Nanobody variants against the sulfurtransferase TusA

TusA is a small bacterial protein that passes sulfur between enzymes. The site considered here spans several of its strands, the adjoining loops and one side of a helix.

Target sequence: MRTVDARGLSCPEPVILTKKALEAGESMYQILVDNPTAKENVTRFATHQGYKVSYKEESEDYILTLKK

Starting nanobody (VHH) sequence: QVQLQESGGGLVQPGSSLRLSCAASGFTFDKYIQHWVRQAPGKGPEWVSIITGKGGLINYATSVKGRFSISRDNPSKTLYLQMNSLRPEDSAVYYCARGKRGGKDFTERISYDYRGQGTQVTVSS

Backbone model:
């Protein structure tokens, strides 16, 4: 399982980092983002790639879990 | 200035336990992911464990899962690694590393911007 810290980045960087991570072909990832727009964009991208996405909040951050 | 200082290493027998500490200063500790990374002689760095700023995500390398436990105490700005059932293959210099926000190289490498000087753990009869 890989963890990507995409907090502090502007669109489109969180999706770009997520796309790069998914090239490893693992069944599970965790992605950290720090705003609702990034959460939505990464979720949409990962769902299109065939992952189920869940999230939880930690303070002002979102911890996304991507599973196939 | 960012500082990370590891301690608690030593020479122990197989099956022993050790608790490593990492004292942090010079930054807002609870805003940063922390890692433990280790490096044995003649080998590249090996990621050991991750903990997010408030502890909402904790994970371990397969080689240590079930034996090692990461934790943090944000008021004292201290990161911990409890190592149980130590094996000779756990022998390495152990580093705490502050997670880099927004790193661009994340495939199989730990994205960090600072680490300490390390503490030696040697597991031998």
């Amino acid at each position: 399982m890989r963890t990507v810290d995409a907090r502090g980045l502007s669109c489109p960087e969180p999706v770009i980092l997520t796309k790069k991570a998914l090239e490893a072909g693992e069944s599970m990832y965790q992605i950290l983002v720090d705003n609702p727009t990034a959460k939505e964009n990464v979720t949409r991208f990962a769902t299109h790639q065939g992952y189920k996405v869940s999230y939880k909040e930690e303070s002002e951050d979102y911890i996304l879990t991507l599973k196939k | 200035q960012v500082q990370l200082q590891e301690s608690g290493g030593g020479l122990v027998q197989p099956g022993s336990s050790l608790r490593l500490s990492c004292a942090a200063s010079g930054f807002t500790f609870d805003k940063y992911i922390q890692h433990w990374v280790r490096q044995a002689p003649g080998k590249g760095p090996e990621w050991v464990s991750i903990i997010t700023g408030k502890g909402g995500l904790i994970n371990y390398a397969t080689s240590v899962k079930g034996r090692f436990s990461i934790s943090r105490d944000n008021p004292s700005k201290t990161l911990y690694l409890q190592m149980n059932s130590l094996r000779p293959e756990d022998s390495a210099v152990y580093y705490c590393a502050r997670g880099k926000r927004g790193g661009k190289d994340f495939t199989e490498r730990i994205s960090y911007d600072y680490r300490g000087q390390g503490t030696q753990v040697t597991v031998s009869s």

All structures and binding effects described here come from computed models of the complex, not from measurement. Residues are numbered sequentially along each chain, without an antibody numbering scheme. Each step edits the incumbent, the best binder so far, and its edits are carried forward only if the variant replaces it. The first incumbent is the starting design, which the models cannot place reliably on TusA.

Step 1 changes Gly53 to Asn in CDR2, where the glycine has no assignable contacts. Predicted affinity is essentially unchanged. The added amide leaves the binder's position as uncertain as before.

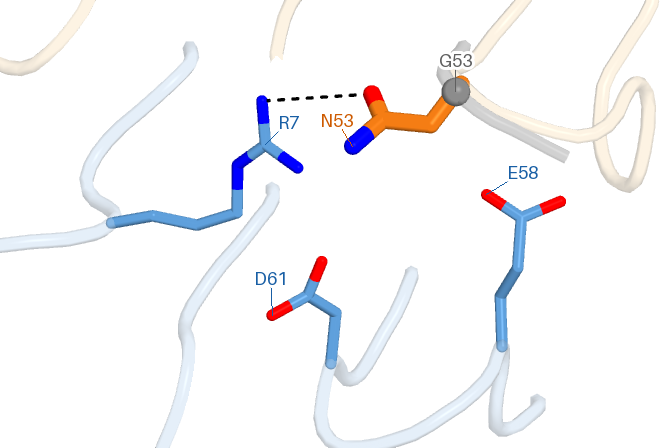
Gly53 to Asn, with the old residue in gray, the new one in orange and target Arg7, Glu58 and Asp61 in blue. Dashes in these pictures mark polar contacts in a single prediction; the discussion ignores those that don't recur across predictions.

Step 2 combines Leu57 to Ile in CDR2 with Phe106 to Trp in CDR3, neither position having a defined partner. The predicted effect is neutral. Reshaping these hydrophobic side chains produces no dependable binding geometry.

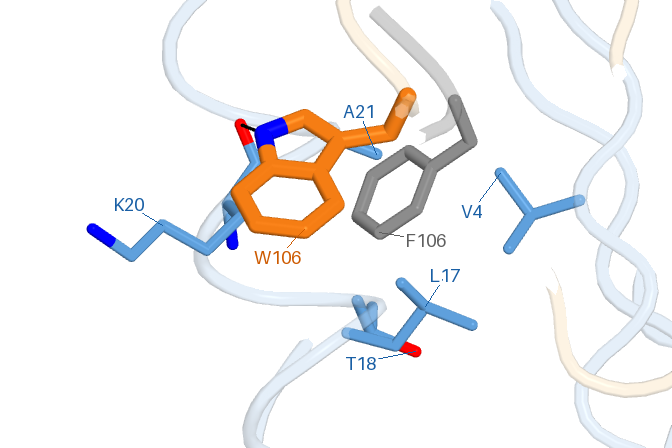
Phe106 to Trp near target Val4, Leu17, Lys20 and Ala21.

Step 3 changes the same unplaced phenylalanine alone, Phe106 to Arg. Predicted affinity stays about level. Since neither complex is well defined, this says little about what the position needs in a docked binder.

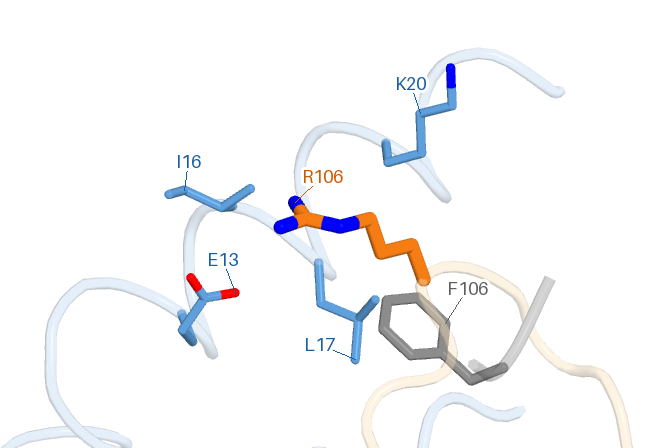
Phe106 to Arg near target Glu13, Leu17 and Lys20, with the old binder superimposed on the new pose.

Step 4 edits all three CDRs at residues without established contacts: Ile33 to Lys, Lys54 to Asn and Thr107 to Asp. The predicted effect is negative. The variant also lacks a settled position, so contacts cannot explain the decline.

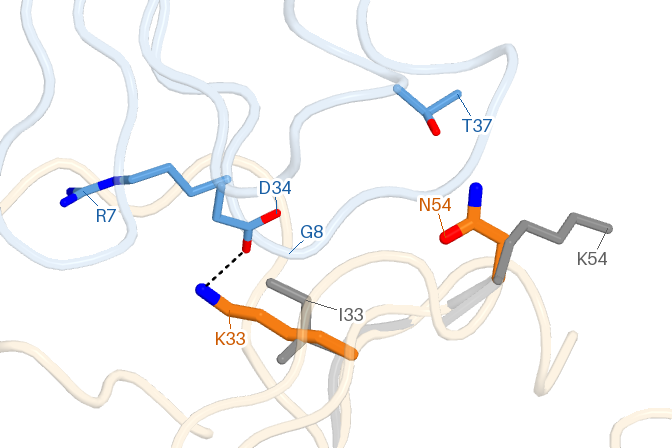
Ile33 to Lys and Lys54 to Asn near target Arg7, Gly8, Asp34 and Thr37, with the old binder superimposed on the new pose.

Step 5, still on the unplaced starting design, makes Gly53 to Leu in CDR2 and Asp105 to Phe in CDR3. Predicted affinity is far higher, and the variant becomes the incumbent. The binder now has a defined position, with the backbone of Leu53 hydrogen bonding to target Glu58. Phe105 lies against target Thr3 and Asp5 and forms a backbone-to-backbone hydrogen bond with Asp5. An aspartate here would plausibly repel Asp5, whereas a neutral ring can cover the strand, and leucine may stiffen CDR2 relative to glycine. The share of each edit is unresolved.

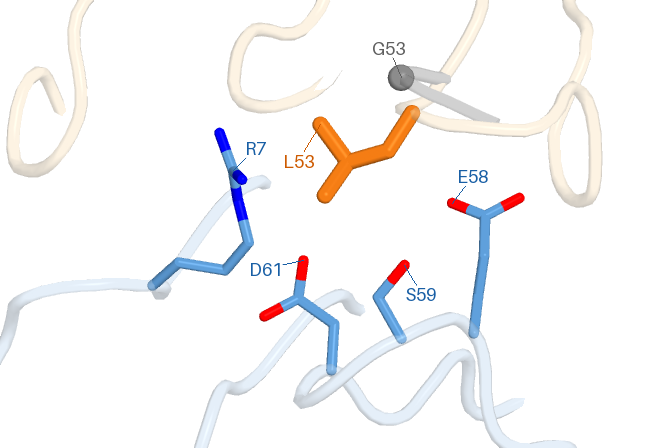
Gly53 to Leu beside target Arg7, Glu58, Ser59 and Asp61.

Step 6 pairs Leu53 to Arg with Arg101 to Glu in CDR3. Leu53 bonds through its backbone to target Glu58. Arg101 forms a salt bridge with target Asp34 and rests against Gly8 and the similarly charged Arg7. The predicted effect is strongly negative, and the binder loses its defined position. Glutamate might suit Arg7, but it would turn the attraction to Asp34 into repulsion, which may matter more. Arg53 could also contribute.

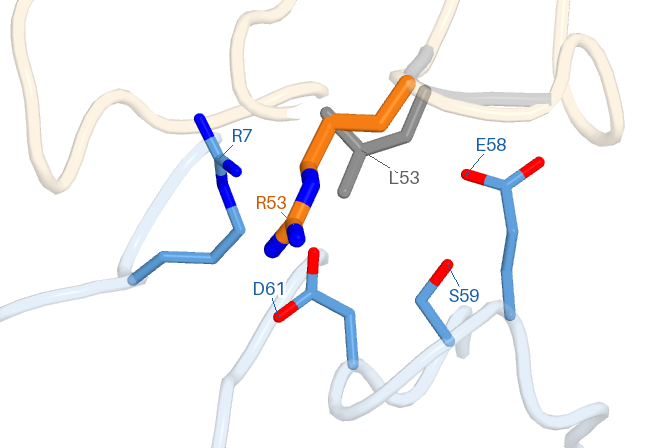
Leu53 to Arg near target Arg7, Glu58 and Asp61, with the variant superimposed on the earlier pose.

Step 7 makes Thr52 to Arg in CDR2 and Arg101 to Asn. Thr52 touches target Leu32 and hydrogen bonds to Glu58, while Arg101 pairs with target Asp34. Predicted affinity is much lower, with no reliable complex. Arginine is probably too long for the space threonine occupies, and asparagine cannot form the salt bridge. Either could account for the loss.

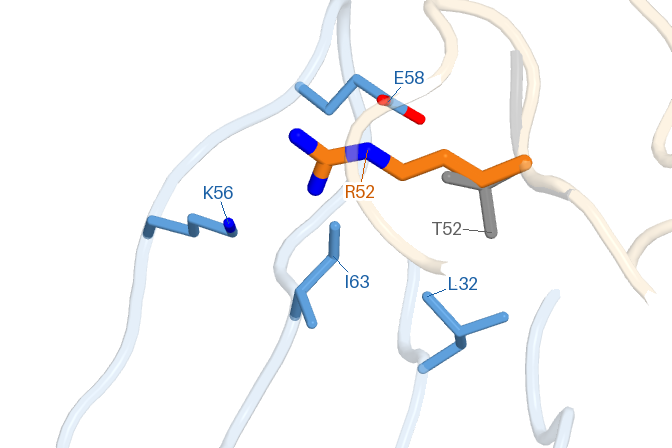
Thr52 to Arg near target Leu32, Lys56, Glu58 and Ile63, with the variant superimposed on the earlier pose.

Step 8 changes Leu57 to Asn and Ile58 to Leu in CDR2. Leu57 sits among target Thr3, Gln30, Leu32 and Ile63, whereas the binder's Ile58 only grazes Gln30. The result is a large negative predicted effect and an uncertain placement. A polar amide is likely a poor substitute for leucine on this partly hydrophobic face, although the edits are not tested separately.

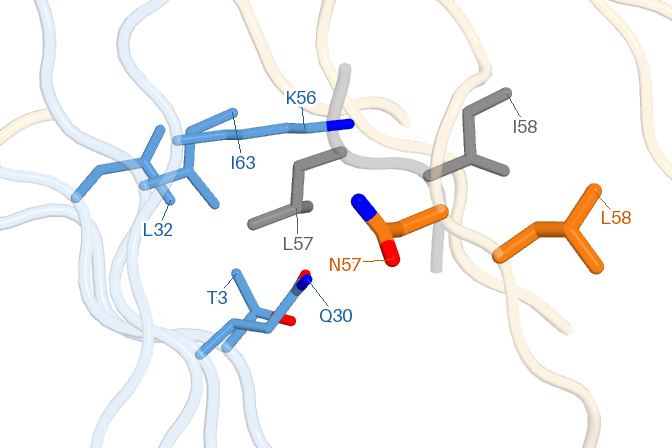
Leu57 to Asn and Ile58 to Leu with target Thr3, Gln30, Leu32 and Ile63.

Step 9 combines Leu53 to Arg, Gly56 to Asn and, in CDR3, Arg109 to Tyr. The backbones of Leu53 and Gly56 bond to target Glu58, Gly56 also bonds to target Lys56, and Arg109 lies near the like charge of target Lys20. Predicted affinity is far lower, and no new contacts can be assigned. Any relief of repulsion at position 109 appears to be outweighed, perhaps because the CDR2 turn needs a conformation that glycine adopts easily or because it tolerates Arg53 poorly.

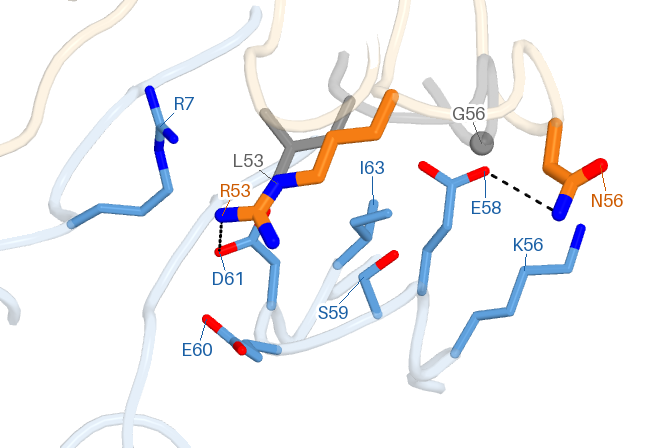
Leu53 to Arg and Gly56 to Asn with target Arg7, Lys56, Glu58 and Asp61.

Step 10 makes Thr52 to Ser, Leu53 to Ser and Thr107 to Glu. Thr52 and Leu53 bond to target Glu58, and Thr52 also touches Leu32. Thr107 rests on target Arg2 and hydrogen bonds to the backbone of Thr3. The predicted effect is positive, and all three edits pass into the new incumbent. Both serine hydroxyls bond to Glu58, and the backbone bond from position 53 persists, while Glu107 has no lasting partner. Elsewhere, the binder's Phe106 gains contact with target Lys20, and Arg101 loses contact with target Gly8. CDR3 may settle differently, but this step cannot assign the gain to one edit.

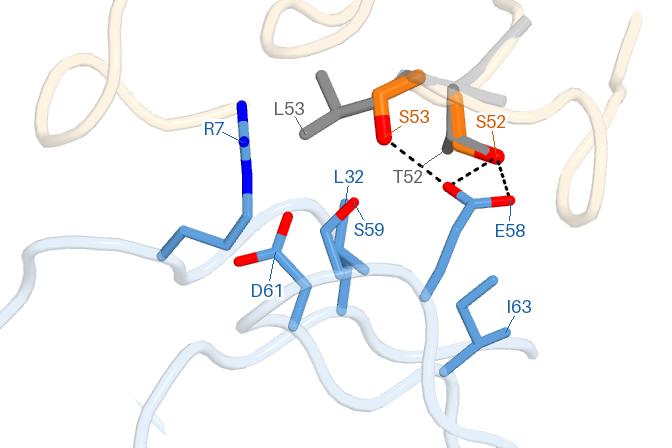
Thr52 to Ser and Leu53 to Ser with target Arg7, Leu32, Glu58 and Asp61.

Step 11 changes Ile33 to Phe in CDR1, where isoleucine lies against target Arg7 and Leu32. Predicted affinity is much lower. The ring touches the same residues, but the binder loses the bonds from Gly55 to target Glu58 and from Gly56 to target Lys56, along with the packing of Arg101 against target Arg7. The larger side chain probably pushes the neighboring loops out of place.

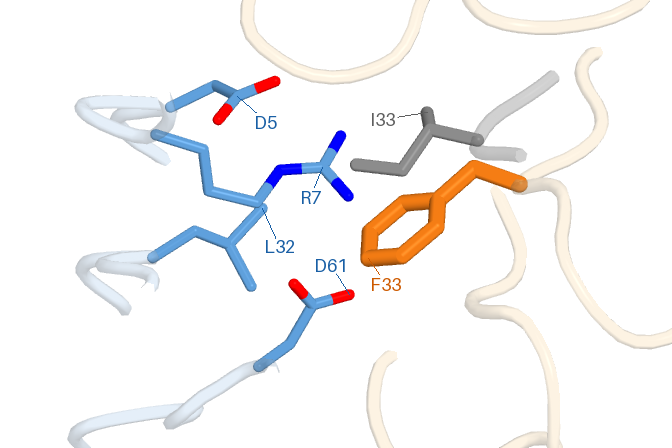
Ile33 to Phe with target Asp5, Arg7, Leu32 and Asp61.

Step 12 changes Ser52 to Thr at a hydroxyl that bonds to target Glu58. There is no appreciable predicted effect, so the incumbent keeps serine. Threonine preserves the bond and restores contact with target Leu32, which suggests that the shared hydroxyl matters more than the extra methyl group.

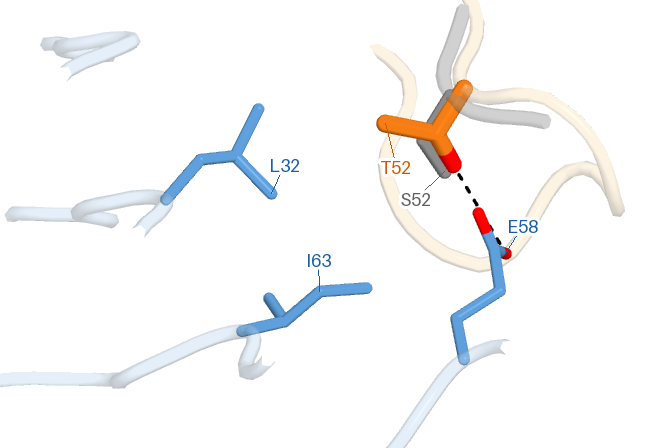
Ser52 to Thr with target Leu32, Glu58 and Ile63.

Step 13 pairs Ile50 to Leu in CDR2 with Gly102 to Met in CDR3. Ile50 makes only marginal contact with target Thr3, while the backbone of Gly102 bonds to that of target Arg7. The predicted effect is strongly negative, and the docking becomes uncertain. Such a close backbone approach may leave no room for methionine, though an effect of Leu50 cannot be excluded.

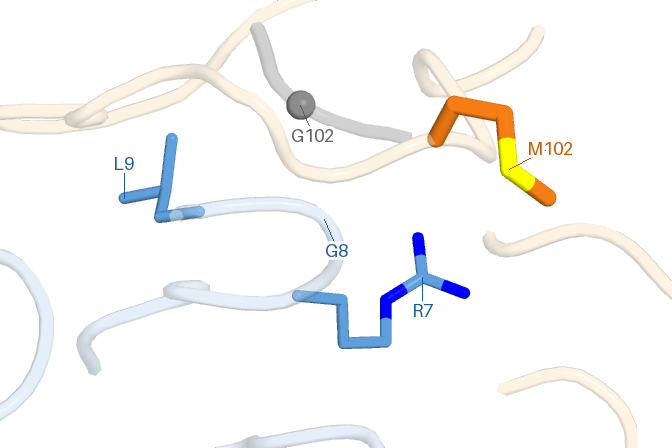
Gly102 to Met near target Arg7, Gly8 and Leu9, with the variant superimposed on the earlier pose.

Step 14 makes Ile33 to Thr and Phe106 to Tyr. Ile33 contacts target Arg7 and Leu32, and Phe106 sits between target Val4 on a strand and Leu17, Lys20 and Ala21 on the helix. Predicted affinity is lower. Thr33 trades the packing for a hydrogen bond to Arg7, and Tyr106 retains only Leu17. Both positions seem to prefer nonpolar surface to a hydroxyl.

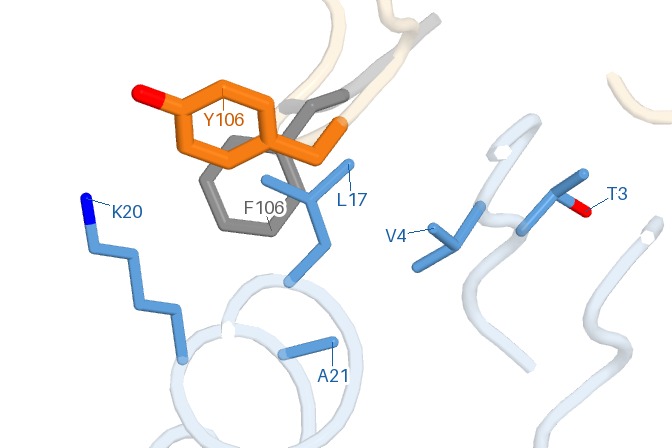
Phe106 to Tyr with target Val4, Leu17, Lys20 and Ala21.

Step 15 places three aromatic residues in CDR2: Lys54 to Tyr, Gly55 to Phe and Leu57 to Tyr. Lys54 lies against target Glu58 and, like Gly55, bonds to it through the backbone. Leu57 covers target Thr3, Gln30, Leu32 and Ile63. Predicted affinity is far lower, and the models give no dependable arrangement. The rings may distort the turn around Glu58 or overfill the space that leucine occupies.

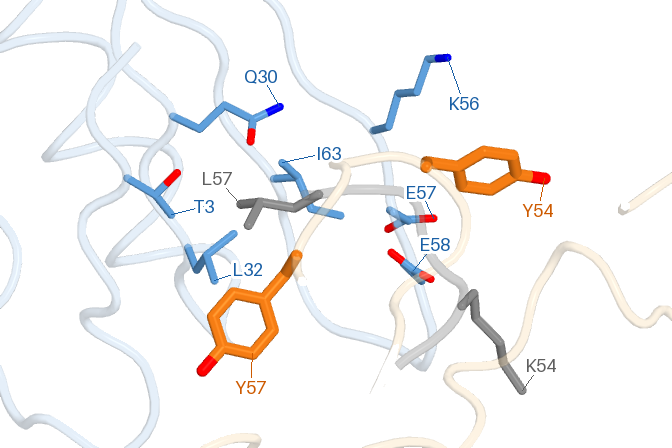
Lys54 to Tyr and Leu57 to Tyr with target Thr3, Gln30, Leu32, Glu58 and Ile63.

Step 16 changes Lys104 to His in CDR3, where lysine lies along target Leu9 and Leu17. This single edit has a large negative predicted effect. Histidine contacts target Leu17 and Lys20, and the binder's Ile33 now touches target Asp5. However, Phe105 loses its packing and backbone bond with Asp5, and the binder's Asn59 loses its bond to target Thr3. Lysine's flexible hydrocarbon stem probably fits the leucines in a way that a short, rigid ring cannot match without shifting the loop.

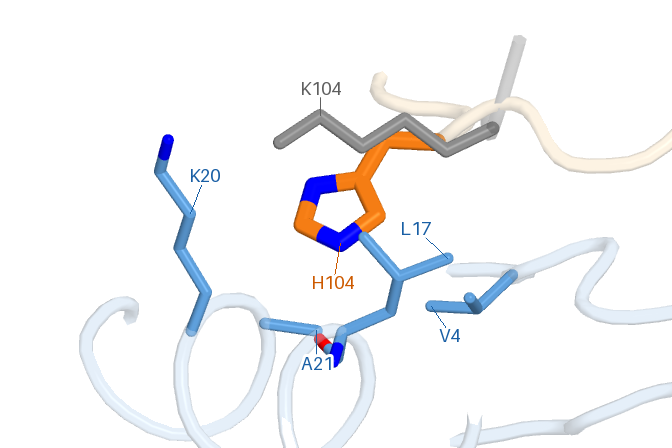
Lys104 to His near target Val4, Leu17, Lys20 and Ala21, with the old binder superimposed on the new pose.

Step 17 combines Ile33 to Tyr, at the contact with target Arg7 and Leu32, and Lys54 to Tyr, at the contact with target Glu58. Predicted affinity is much lower. The tyrosines keep those contacts, and Tyr33 adds a hydrogen bond to target Asp61. Yet the Ser53 hydroxyl releases Glu58, and Gly102 and Phe105 lose their backbone bonds to target Arg7 and Asp5, respectively. As with phenylalanine, a ring at position 33 appears to displace the other loops.

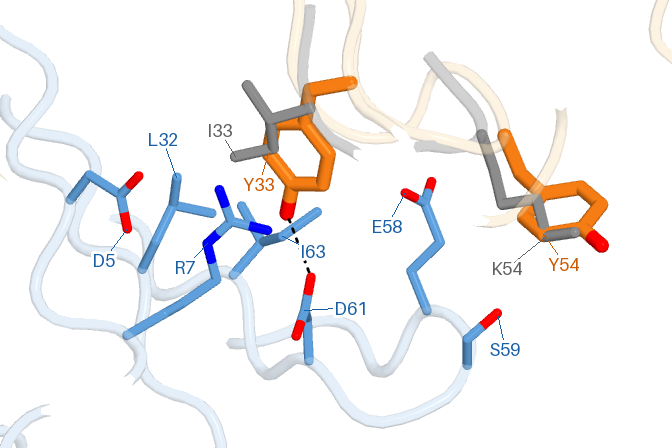
Ile33 to Tyr and Lys54 to Tyr with target Arg7, Leu32, Glu58 and Asp61.

Step 18 makes Ile33 to Asn, Ser52 to Thr and Phe106 to Trp. On the target, Ile33 touches Arg7 and Leu32, Ser52 bonds to Glu58, and Phe106 lies between Val4 and the helix. The predicted effect is strongly negative, leaving no well-defined complex. Because Thr52 alone is neutral, the likelier causes are lost nonpolar packing at position 33, excess bulk at position 106, or both.

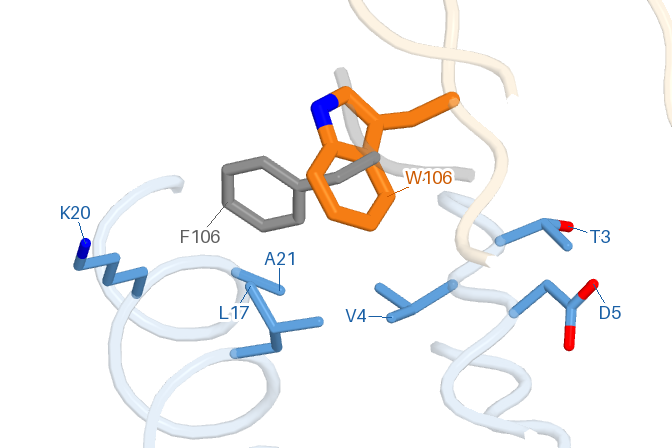
Phe106 to Trp near target Val4, Leu17, Lys20 and Ala21, with the variant superimposed on the earlier pose.

Step 19 changes Ser53 to Leu, where serine bonds to target Glu58 through its backbone and its hydroxyl. Predicted affinity is higher, and the variant becomes the incumbent. Leucine keeps only the backbone bond, so the contacts do not explain the gain. The result suggests that step 10 owes its benefit to the other edits, possibly Thr107 to Glu, which is never tested alone.

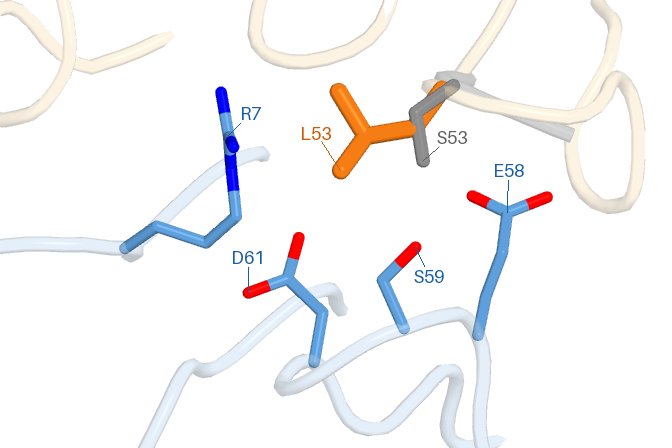
Ser53 to Leu with target Arg7, Glu58, Ser59 and Asp61.

The step 19 variant is the best overall, with a confidently modelled interface and far higher predicted affinity than the start. It carries Thr52 to Ser, Gly53 to Leu, Asp105 to Phe and Thr107 to Glu.

Final sequence: QVQLQESGGGLVQPGSSLRLSCAASGFTFDKYIQHWVRQAPGKGPEWVSIISLKGGLINYATSVKGRFSISRDNPSKTLYLQMNSLRPEDSAVYYCARGKRGGKFFEERISYDYRGQGTQVTVSS

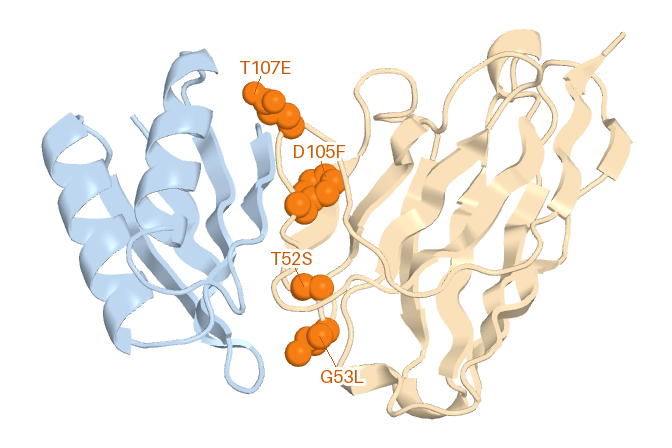
The whole final complex, with TusA in pale blue, the binder in pale orange and the side chains that differ from the start as orange spheres.

The predictions favor a CDR2 turn that surrounds target Glu58 with backbone hydrogen bonds from positions 53 to 56. The preferred turn has serine or threonine at 52, leucine at 53 and glycines at 55 and 56. Beside it, the binder's Leu57 covers target Thr3, Gln30 and Ile63, and Asn59 bonds to target Met1 and Thr3. In CDR1, a medium-sized nonpolar residue, Ile33, suits target Arg7 and Leu32.

In CDR3, the predictions favor Arg101 for salt bridges with target Asp34 and Asp61, and Gly102 and Phe105 for backbone pairing with target Arg7 and Asp5. They also favor a long, flexible Lys104 against target Leu17 and a nonpolar Phe106 ring between strand and helix. The clearest things to avoid are an aromatic ring at binder position 33 and histidine at 104. Combined edits argue, less directly, against bulk at the interface glycines, polar replacements at 33, 57 and 106, an acid at 105 and removal of Arg101. In these models, an added side-chain contact does not make up for disturbing the backbone hydrogen bonds that hold the loops against TusA.